# A nanobody against a Bacillota arsenate reductase family protein

The target is an arsenate reductase family protein from Bacillota, possibly one domain of it.

Target sequence: MKTLFICYPKCSTCQKAKKHLIEAAVEFEEQHIVNSTPTSEQLKKYHEMSGLPLKRLFNTSGNSYKALNLKDKFDSLSDQEAYDLLASDGMLIKRPILVLENQVFFGYNKDQWPQ

The site combines helical residues between S64 and M91 with loop residues, including a stretch from V34 to T39. Its surface mixes leucines with polar and charged side chains. The binder is a 126-residue nanobody, numbered sequentially along its chain.

Starting sequence: QVQLQESGGGLVAAGGSLRLSCAASGNISGITQYGWYRQAPGKERELVASIFLRFITYYADSVKGRFTISRDNAKNTVYLAMASLKPEDTAVYYCAAKDRKSNGRFFRDDDGADYWGQGTQVTVSS

Predicted structure:
Amino acid sequence: MKTLFICYPKCSTCQKAKKHLIEAAVEFEEQHIVNSTPTSEQLKKYHEMSGLPLKRLFNTSGNSYKALNLKDKFDSLSDQEAYDLLASDGMLIKRPILVLENQVFFGYNKDQWPQ
Amino acid sequence: QVQLQESGGGLVAAGGSLRLSCAASGNISGITQYGWYRQAPGKERELVASIFLRFITYYADSVKGRFTISRDNAKNTVYLAMASLKPEDTAVYYCAAKDRKSNGRFFRDDDGADYWGQGTQVTVSS
């Protein structure tokens, strides 16, 4: 199974994460998080593989998150509603996403990513 | 496999109010977005208002403050409450819906809807 790197190319964190993968000699496919946003079904799978709380899938510091007032509404969302919302706007998704065979990471974490 | 049936159109005097309803039926469990479009004679169809999930709404500038979109999930019905109506609001109003299996994007483009109602006429007399 190929490693999948889902990112926003203009994002500096995504650029650092990509450099990390290259230096670690990780083979990966790249997916644009806005132009090819993961579907609700894919996000459900990635969330389960990440083991993270649902809120960690969201780019909570981003303008899209703030504009929707999601801070006040988050606790009322069902899991399916959250996945639908993330799939509707790739700028809402915490980036980059690294999809490995048995694990998914949201956000770049140098210490936890493959070395 | 989704049917949308509008109702509530009609003739109303300027300054008046009207509430449109859109009853959704069929395999609607995947519908995440509903919208109201309108088309006046000689004009292109335009998005008037939309609702994503239960609470994320959009309004065209021409109707902000006068129109309200809402949703009753128990009745599978979407409403457009129209107040302070003007003759320029005269149009055929269409209910539209989008399934999550599409591209998931919020209603912002005219080709994003998966299902359309037949339309209901609203005529505002001066």
């Amino acid at each position: 199974m190929k490693t999948l790197f889902i990112c926003y190319p203009k994002c500096s964190t995504c650029q650092k994460a990509k450099k990390h993968l290259i230096e670690a000699a990780v083979e990966f496919e790249e997916q644009h998080i806005v132009n090819s946003t993961p579907t609700s079904e894919q996000l459900k799978k990635y969330h389960e593989m990440s083991g993270l709380p649902l809120k960690r899938l969201f780019n909570t510091s981003g303008n899209s998150y703030k504009a929707l007032n999601l801070k006040d509404k988050f606790d009322s969302l069902s899991d399916q509603e959250a996945y639908d919302l993330l799939a509707s706007d790739g700028m809402l998704i915490k980036r980059p996403i690294l999809v490995l065979e048995n694990q998914v990471f949201f956000g770049y974490n140098k210490d936890q990513w493959p070395q | 496999q989704v049917q949308l049936q509008e109702s509530g159109g009609g003739l109303v005097a300027a300054g008046g109010s009207l509430r449109l309803s859109c009853a959704a039926s069929g395999n609607i469990s995947g519908i995440t977005q509903y919208g109201w479009y309108r088309q006046a004679p000689g004009k292109e169809r335009e998005l008037v208002a939309s609702i994503f999930l239960r609470f994320i709404t959009y309004y065209a500038d021409s109707v902000k403050g006068r129109f309200t979109i809402s949703r009753d999930n128990a009745k599978n019905t979407v409403y457009l409450a129209m107040a302070s109506l003007k003759p320029e609001d005269t149009a055929v109003y269409y209910c539209a819906a989008k399934d999550r299996k599409s591209n998931g994007r919020f209603f912002r483009d005219d080709d994003g809807a998966d299902y359309w109602g037949q339309g209901t006429q609203v005529t505002v007399s001066s």

None of these binders has been made or assayed; all structures and binding effects are computed. Mutations are always in the binder. Each design is built on and compared with the reference, the best design so far, initially the starting sequence.

1. F52L+R100A changes two contact residues. F52 in CDR2 lies against target D84, L85 and S88, while R100 in CDR3 touches target Q80 and forms a salt bridge with D84. With these mutations, the complex is predicted to form far less readily. No reliable binding geometry emerges. Losing the aromatic surface, the charge pair or both could be responsible.

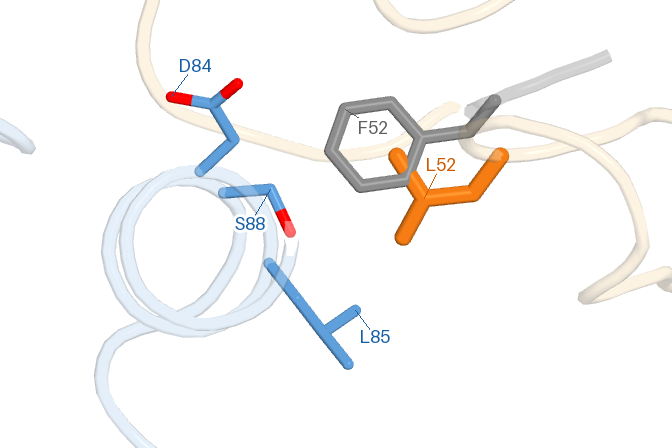
F52L near target D84, L85 and S88, with old side chains gray, new ones orange and target residues blue. Each close-up shows one of several predicted models, with close polar atoms joined by dashes; a bond that most other predictions lack is treated as absent in the text.

2. R54K+I56G alters CDR2, where R54 hydrogen-bonds to the backbone of target S76 and pairs with E81, and I56 rests on target L68. This binder is predicted to underperform the reference by a wide margin, and its placement is uncertain. Lysine keeps the charge but may not bridge two partners as arginine does, and glycine offers no hydrophobic side chain.

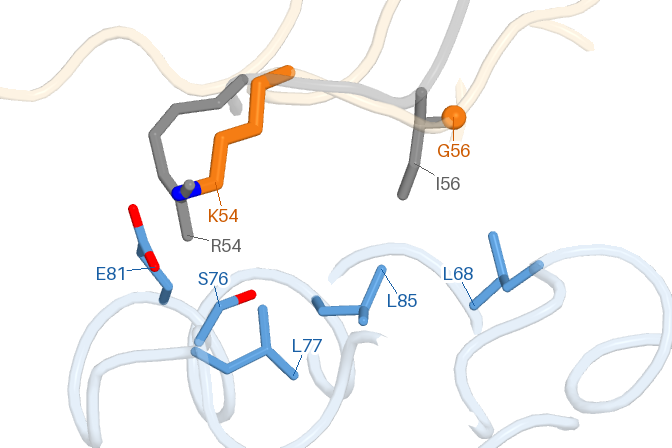
R54K+I56G near target L68, S76 and E81.

3. T32I+R105G+F106R changes T32 in CDR1, which touches target D84, and two CDR3 residues: R105 grazes target V34 and S88, and F106 grazes S88. The combination appears beneficial to predicted binding and becomes the reference. I32 still touches D84 and G105 brushes S88, while R106 gains a hydrogen bond to S88 and a salt bridge with target D89. That charge pair is a plausible cause, though no mutation is isolated.

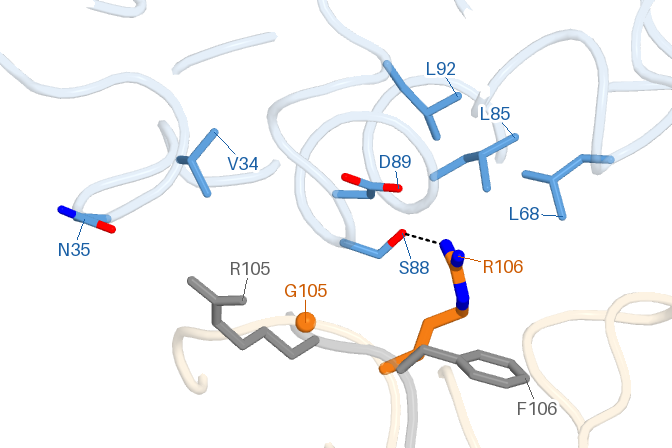
R105G+F106R near target V34, S88 and D89.

4. L53V+S102G+F107I shortens L53, which lies against target E81, and replaces two CDR3 residues without stable contacts. The complex is expected to form less readily. V53 still meets E81, G102 stays free, and I107 skims target L68, L85 and S88. The binder shifts: R106 packs against target D89 but loses its hydrogen bond to S88, and R100 leaves target Q80. These losses may outweigh the gains.

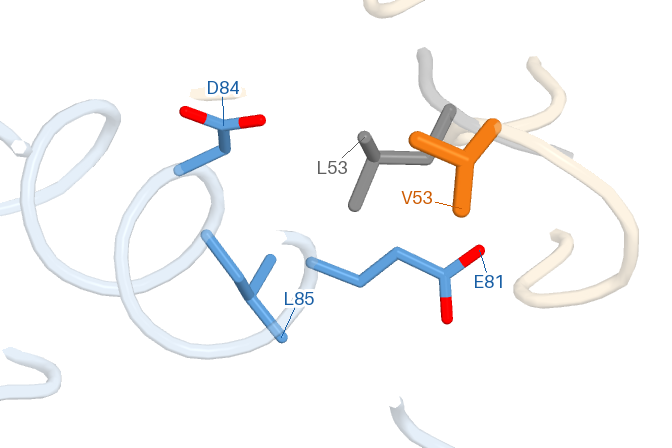
L53V near target E81, D84 and L85.

5. L53V+F107I makes the same changes to the E81 contact and the unengaged phenylalanine, while keeping S102. This binder also underperforms the reference in the prediction, so the decline does not require S102G. V53 still touches target E81 and I107 has no lasting partner, leaving the result unexplained by contacts.

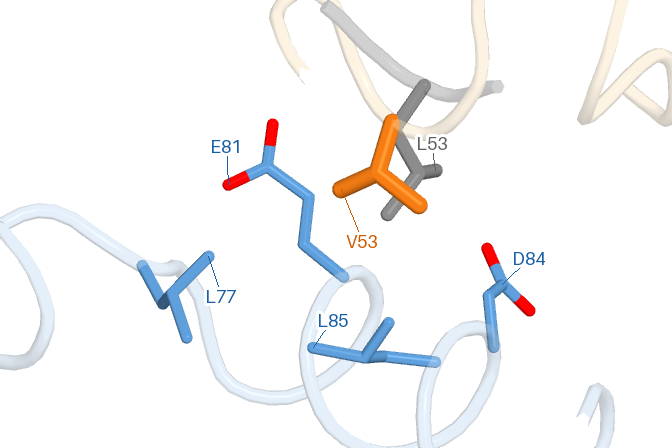
L53V near target L77, E81, D84 and L85.

6. Y58L+F107I replaces two aromatic residues, in CDR2 and CDR3, neither steadily touching the target. The pair appears detrimental to modelled binding. L58 stays free, while in a shifted pose I107 packs against target S88 and makes a backbone-to-backbone hydrogen bond with it. R106 loses its own bond to S88, so the new contact may be merely an exchange.

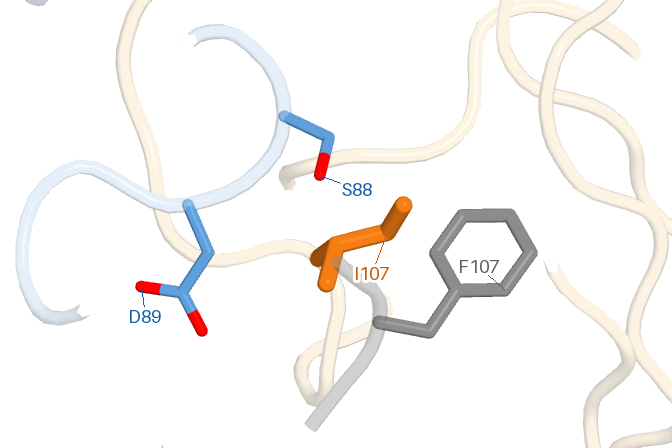
F107I near target S88 and D89, with the old binder superimposed on the new pose.

7. L53S+K101D+F107L puts a hydroxyl at the contact with target E81 and changes two unengaged CDR3 residues. The complex is predicted to form less readily. S53 hydrogen-bonds to E81, while D101 and L107 stay free. The binder moves, adding packing of F55, I56 and R106 against target S76, L70 and D89, respectively, but breaking the bond from R106 to target S88. F107 has now been replaced in four declining designs, suggesting that its ring matters, perhaps by supporting the loop.

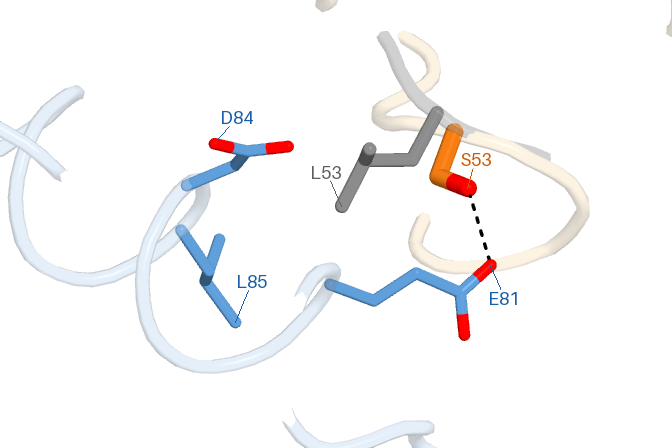
L53S near target E81, D84 and L85.

8. F52Y+R54M+R106H adds a hydroxyl to the ring lying on target L85 and S88, and replaces the arginines paired with target E81 and D89. This binder is predicted to fall far short of the reference, with no dependable pose. Neutral methionine and mostly uncharged histidine probably cannot sustain the salt bridges.

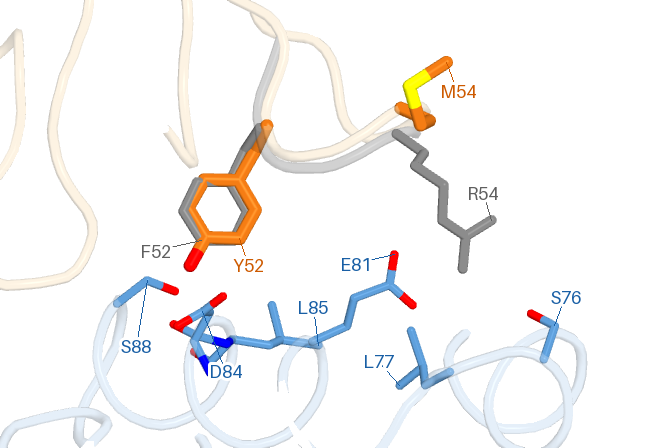
F52Y+R54M near target S76, E81, L85 and S88, with the variant overlaid on the earlier pose.

9. F52Y+R54Q+R106Q revisits those three contacts, with glutamine in place of both arginines. The set appears strongly detrimental to predicted binding, and the binder again finds no clear position. Hydrogen-bonding ability may not substitute for charge here, although F52Y, shared with the previous design, could also be responsible.

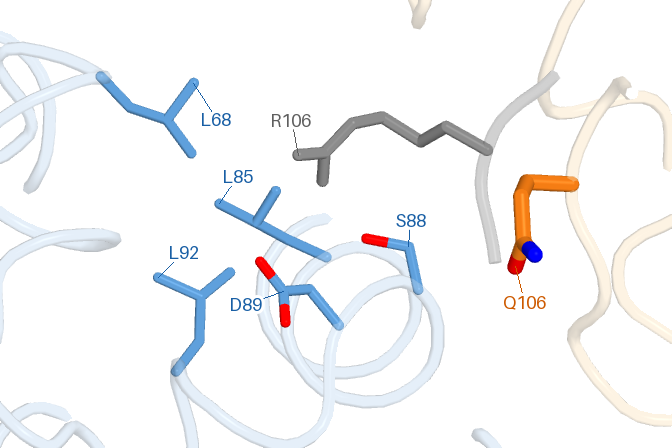
R106Q near target S88 and D89, with the variant overlaid on the earlier pose.

10. I32R+L53F enlarges the residues touching target D84 and E81, respectively. The complex is expected to form far less readily, and its geometry is unresolved. Arginine might seem suited to D84, but R100 already pairs with that carboxylate. Crowding by either larger side chain is a possible explanation.

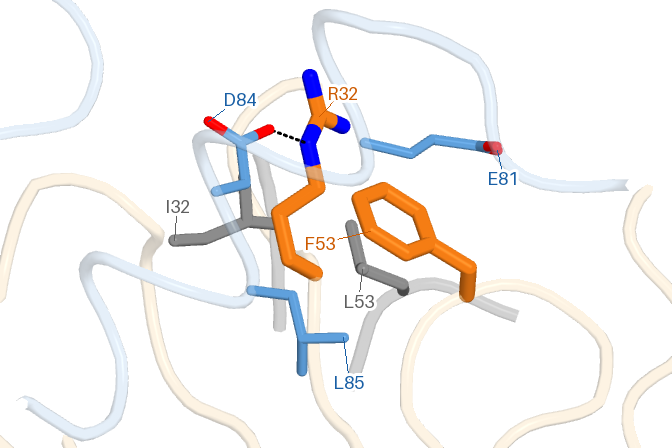
I32R+L53F near target E81, D84 and L85.

11. I32Y+F52H changes the contact with target D84 and the ring against target L85 and S88. This binder substantially underperforms the reference in the prediction, with no trustworthy placement. Tyrosine may be too bulky at 32, or histidine too polar for the leucine surface.

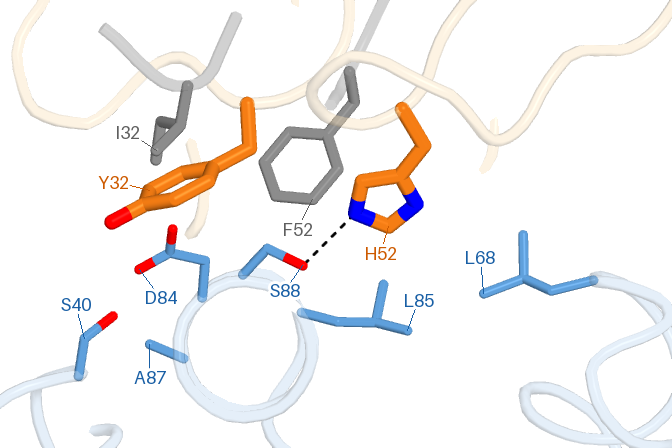
I32Y+F52H near target D84, L85 and S88.

12. F55S+I56A+G104L trims F55, which covers target L70, K73 and L77, and I56, which meets target L68. It also adds a side chain to G104, which brushes target S88. The combination appears highly detrimental to computed binding, and no convincing complex results. The small residues likely leave the leucine patch uncovered, while L104 may constrain CDR3.

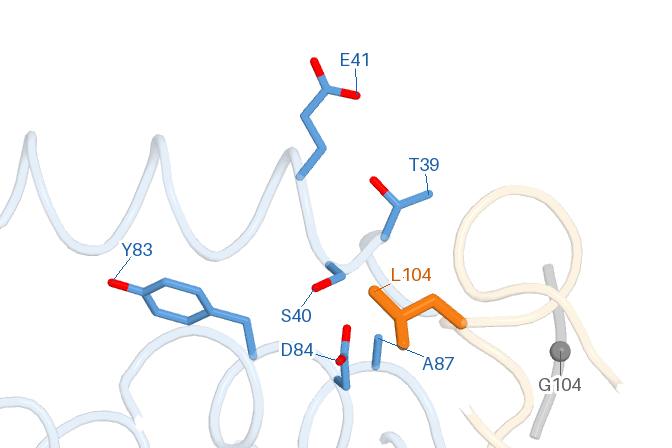
G104L near target T39, S40, D84 and A87, with the variant overlaid on the earlier pose.

13. F52V+R54Y+R106T replaces the ring on target L85 and S88 and the arginines bound to target S76 and E81, and to S88 and D89. The complex is predicted to form far less readily, with no settled orientation. Two salt bridges and an aromatic surface are forfeited together, so their contributions cannot be separated.

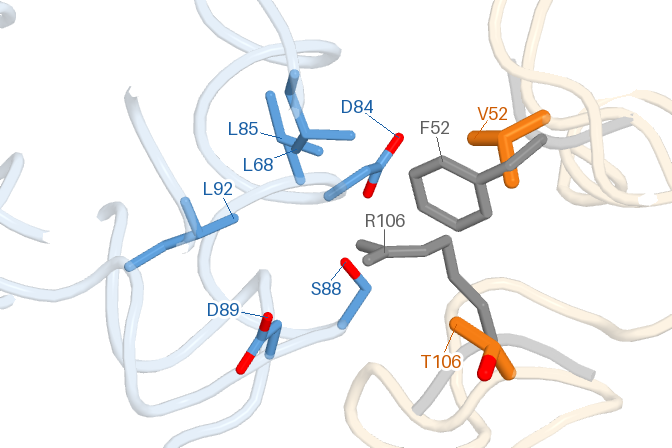
F52V+R106T near target L85, S88 and D89, with the variant overlaid on the earlier pose.

14. I32T+D110P+G112Y restores the original threonine at the contact with target D84 and changes two CDR3 residues lacking stable contacts. This binder is predicted to trail the reference badly and has no reliable pose. The contacts do not explain this. Threonine was compatible with the starting complex, so an altered CDR3 shape is one possibility.

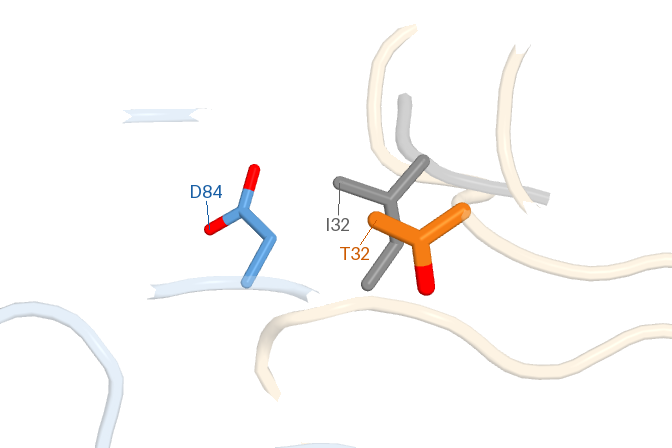
I32T near target D84.

15. I56F+R100L+R106L enlarges the residue on target L68 and substitutes leucines for the arginines paired with target D84 and D89. The set appears severely detrimental to predicted binding, leaving the placement uncertain. Leucine cannot pair with a carboxylate, and phenylalanine may not fit where isoleucine did.

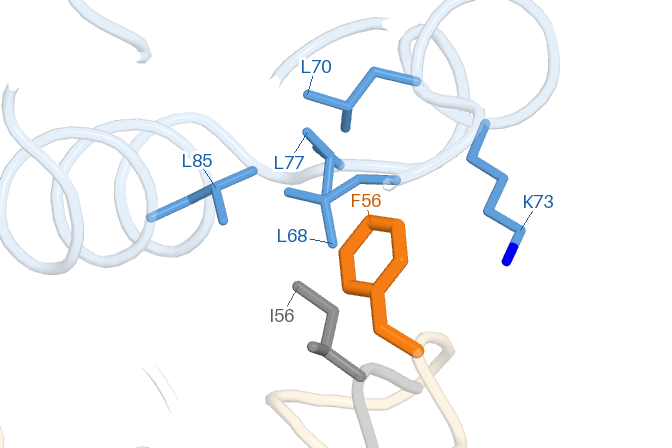
I56F near target L68, L70, K73 and L77.

16. R108D+D110P changes two CDR3 residues, neither in steady contact with the target. The complex is predicted to form far more readily, and this design becomes the reference. Neither new residue engages the target, but the pose shifts. I32 gains target S88, F52 gains target L68, and L53 gains target D84. F52 and R106 give up their contacts with S88, and R100 leaves target Q80. The effect is probably indirect, through loop shape or charge. D110P also appeared in design 14, so proline alone does not guarantee a gain.

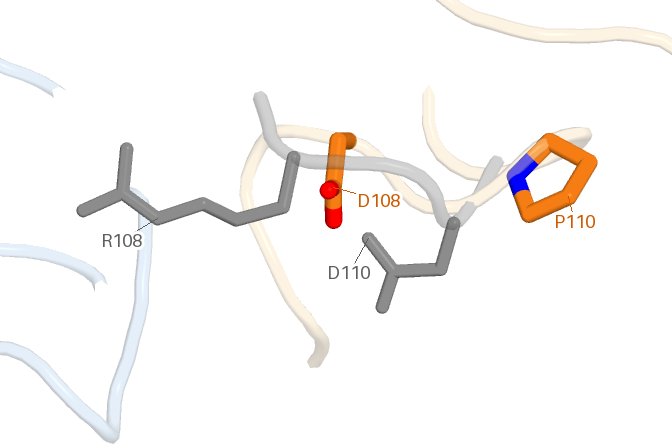
R108D+D110P, with the old binder superimposed on the new pose and no target residue close enough to draw.

17. L53V+K101D+F107I acts on the new reference, where L53 touches target E81 and D84 and K101 is unengaged. F107 now packs against target S64, L68 and D89 and makes a backbone hydrogen bond with D89. This binder underperforms the reference in the prediction. V53 retains only E81, D101 stays free, and I107 keeps L68 and the hydrogen bond but loses the other packing. N103 loses its bond to the backbone of target T37. Reduced coverage may outweigh the new contacts of F52 and K98 with target S88 and of R100 with target S40.

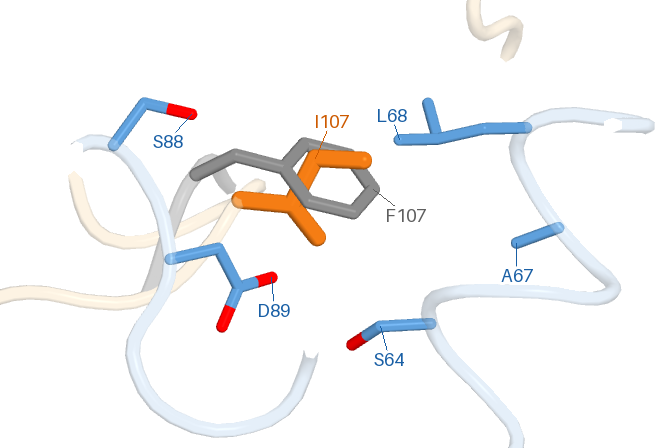
F107I near target S64, L68 and D89.

18. L53V+T57E+G112I changes L53, on target E81 and D84, along with T57, which skims target A67, L68 and K73, and the unengaged G112. Together they appear roughly inconsequential for predicted binding, and the reference stays. V53 touches only E81, E57 keeps the same light contacts, and I112 brushes target S88. F52 regains S88, while I32 and K98 lose it and G105 loses a backbone bond to target V34. Valine seems tolerable here, which points toward F107I in the earlier declines without isolating it.

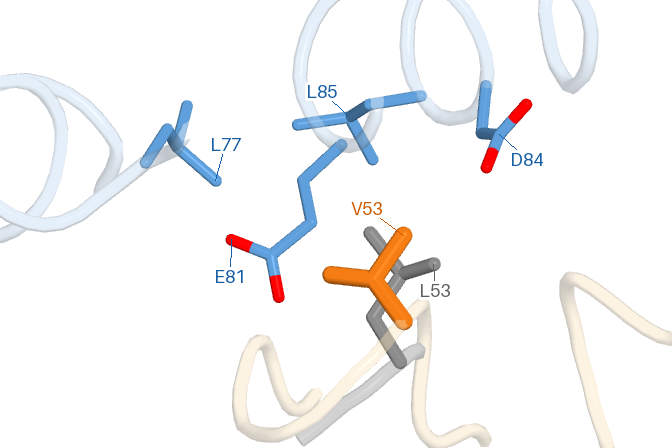
L53V near target L77, E81, D84 and L85.

The best design is number 16, carrying T32I+R105G+F106R+R108D+D110P. Its predicted binding is far better than that of the starting nanobody, and its interface is modelled with confidence.

Final sequence: QVQLQESGGGLVAAGGSLRLSCAASGNISGIIQYGWYRQAPGKERELVASIFLRFITYYADSVKGRFTISRDNAKNTVYLAMASLKPEDTAVYYCAAKDRKSNGGRFDDPDGADYWGQGTQVTVSS

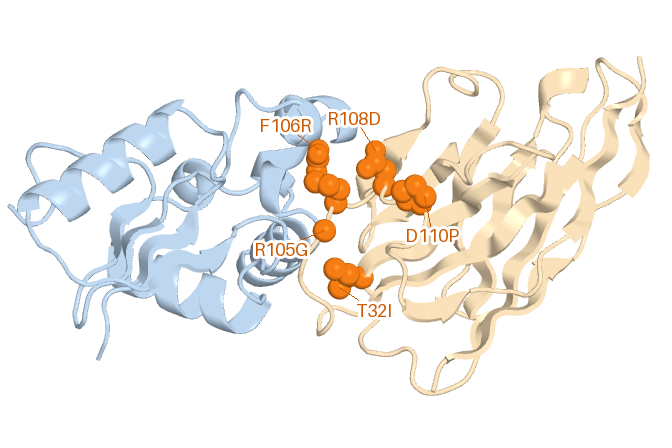
The final complex, with the target pale blue, the binder pale orange and side chains that differ from the start as orange spheres.

The predictions favor hydrophobic cover for the target's leucines and positive partners for its carboxylates. In CDR2, F52 covers target L68 and L85, F55 and I56 share the patch around target K73 and L77, and Y58 meets target A67 and L68. Binder arginines 54, 100 and 106 pair with target E81, D84 and D89, respectively. Medium-sized aliphatic residues suit binder positions 32 and 53.

In CDR3, the predictions favor phenylalanine at 107, against target S64, L68 and D89, and the D108 and P110 pair away from the contact surface. K98, N103 and G105 add hydrogen bonds to the target backbone at S88, T37, and V34 and G90, respectively. The changes to avoid are replacing F52, F107 or the three arginines, stripping side chains from 55 and 56, and adding bulk at 32 or 53. Each preference rests on combined mutations rather than single substitutions.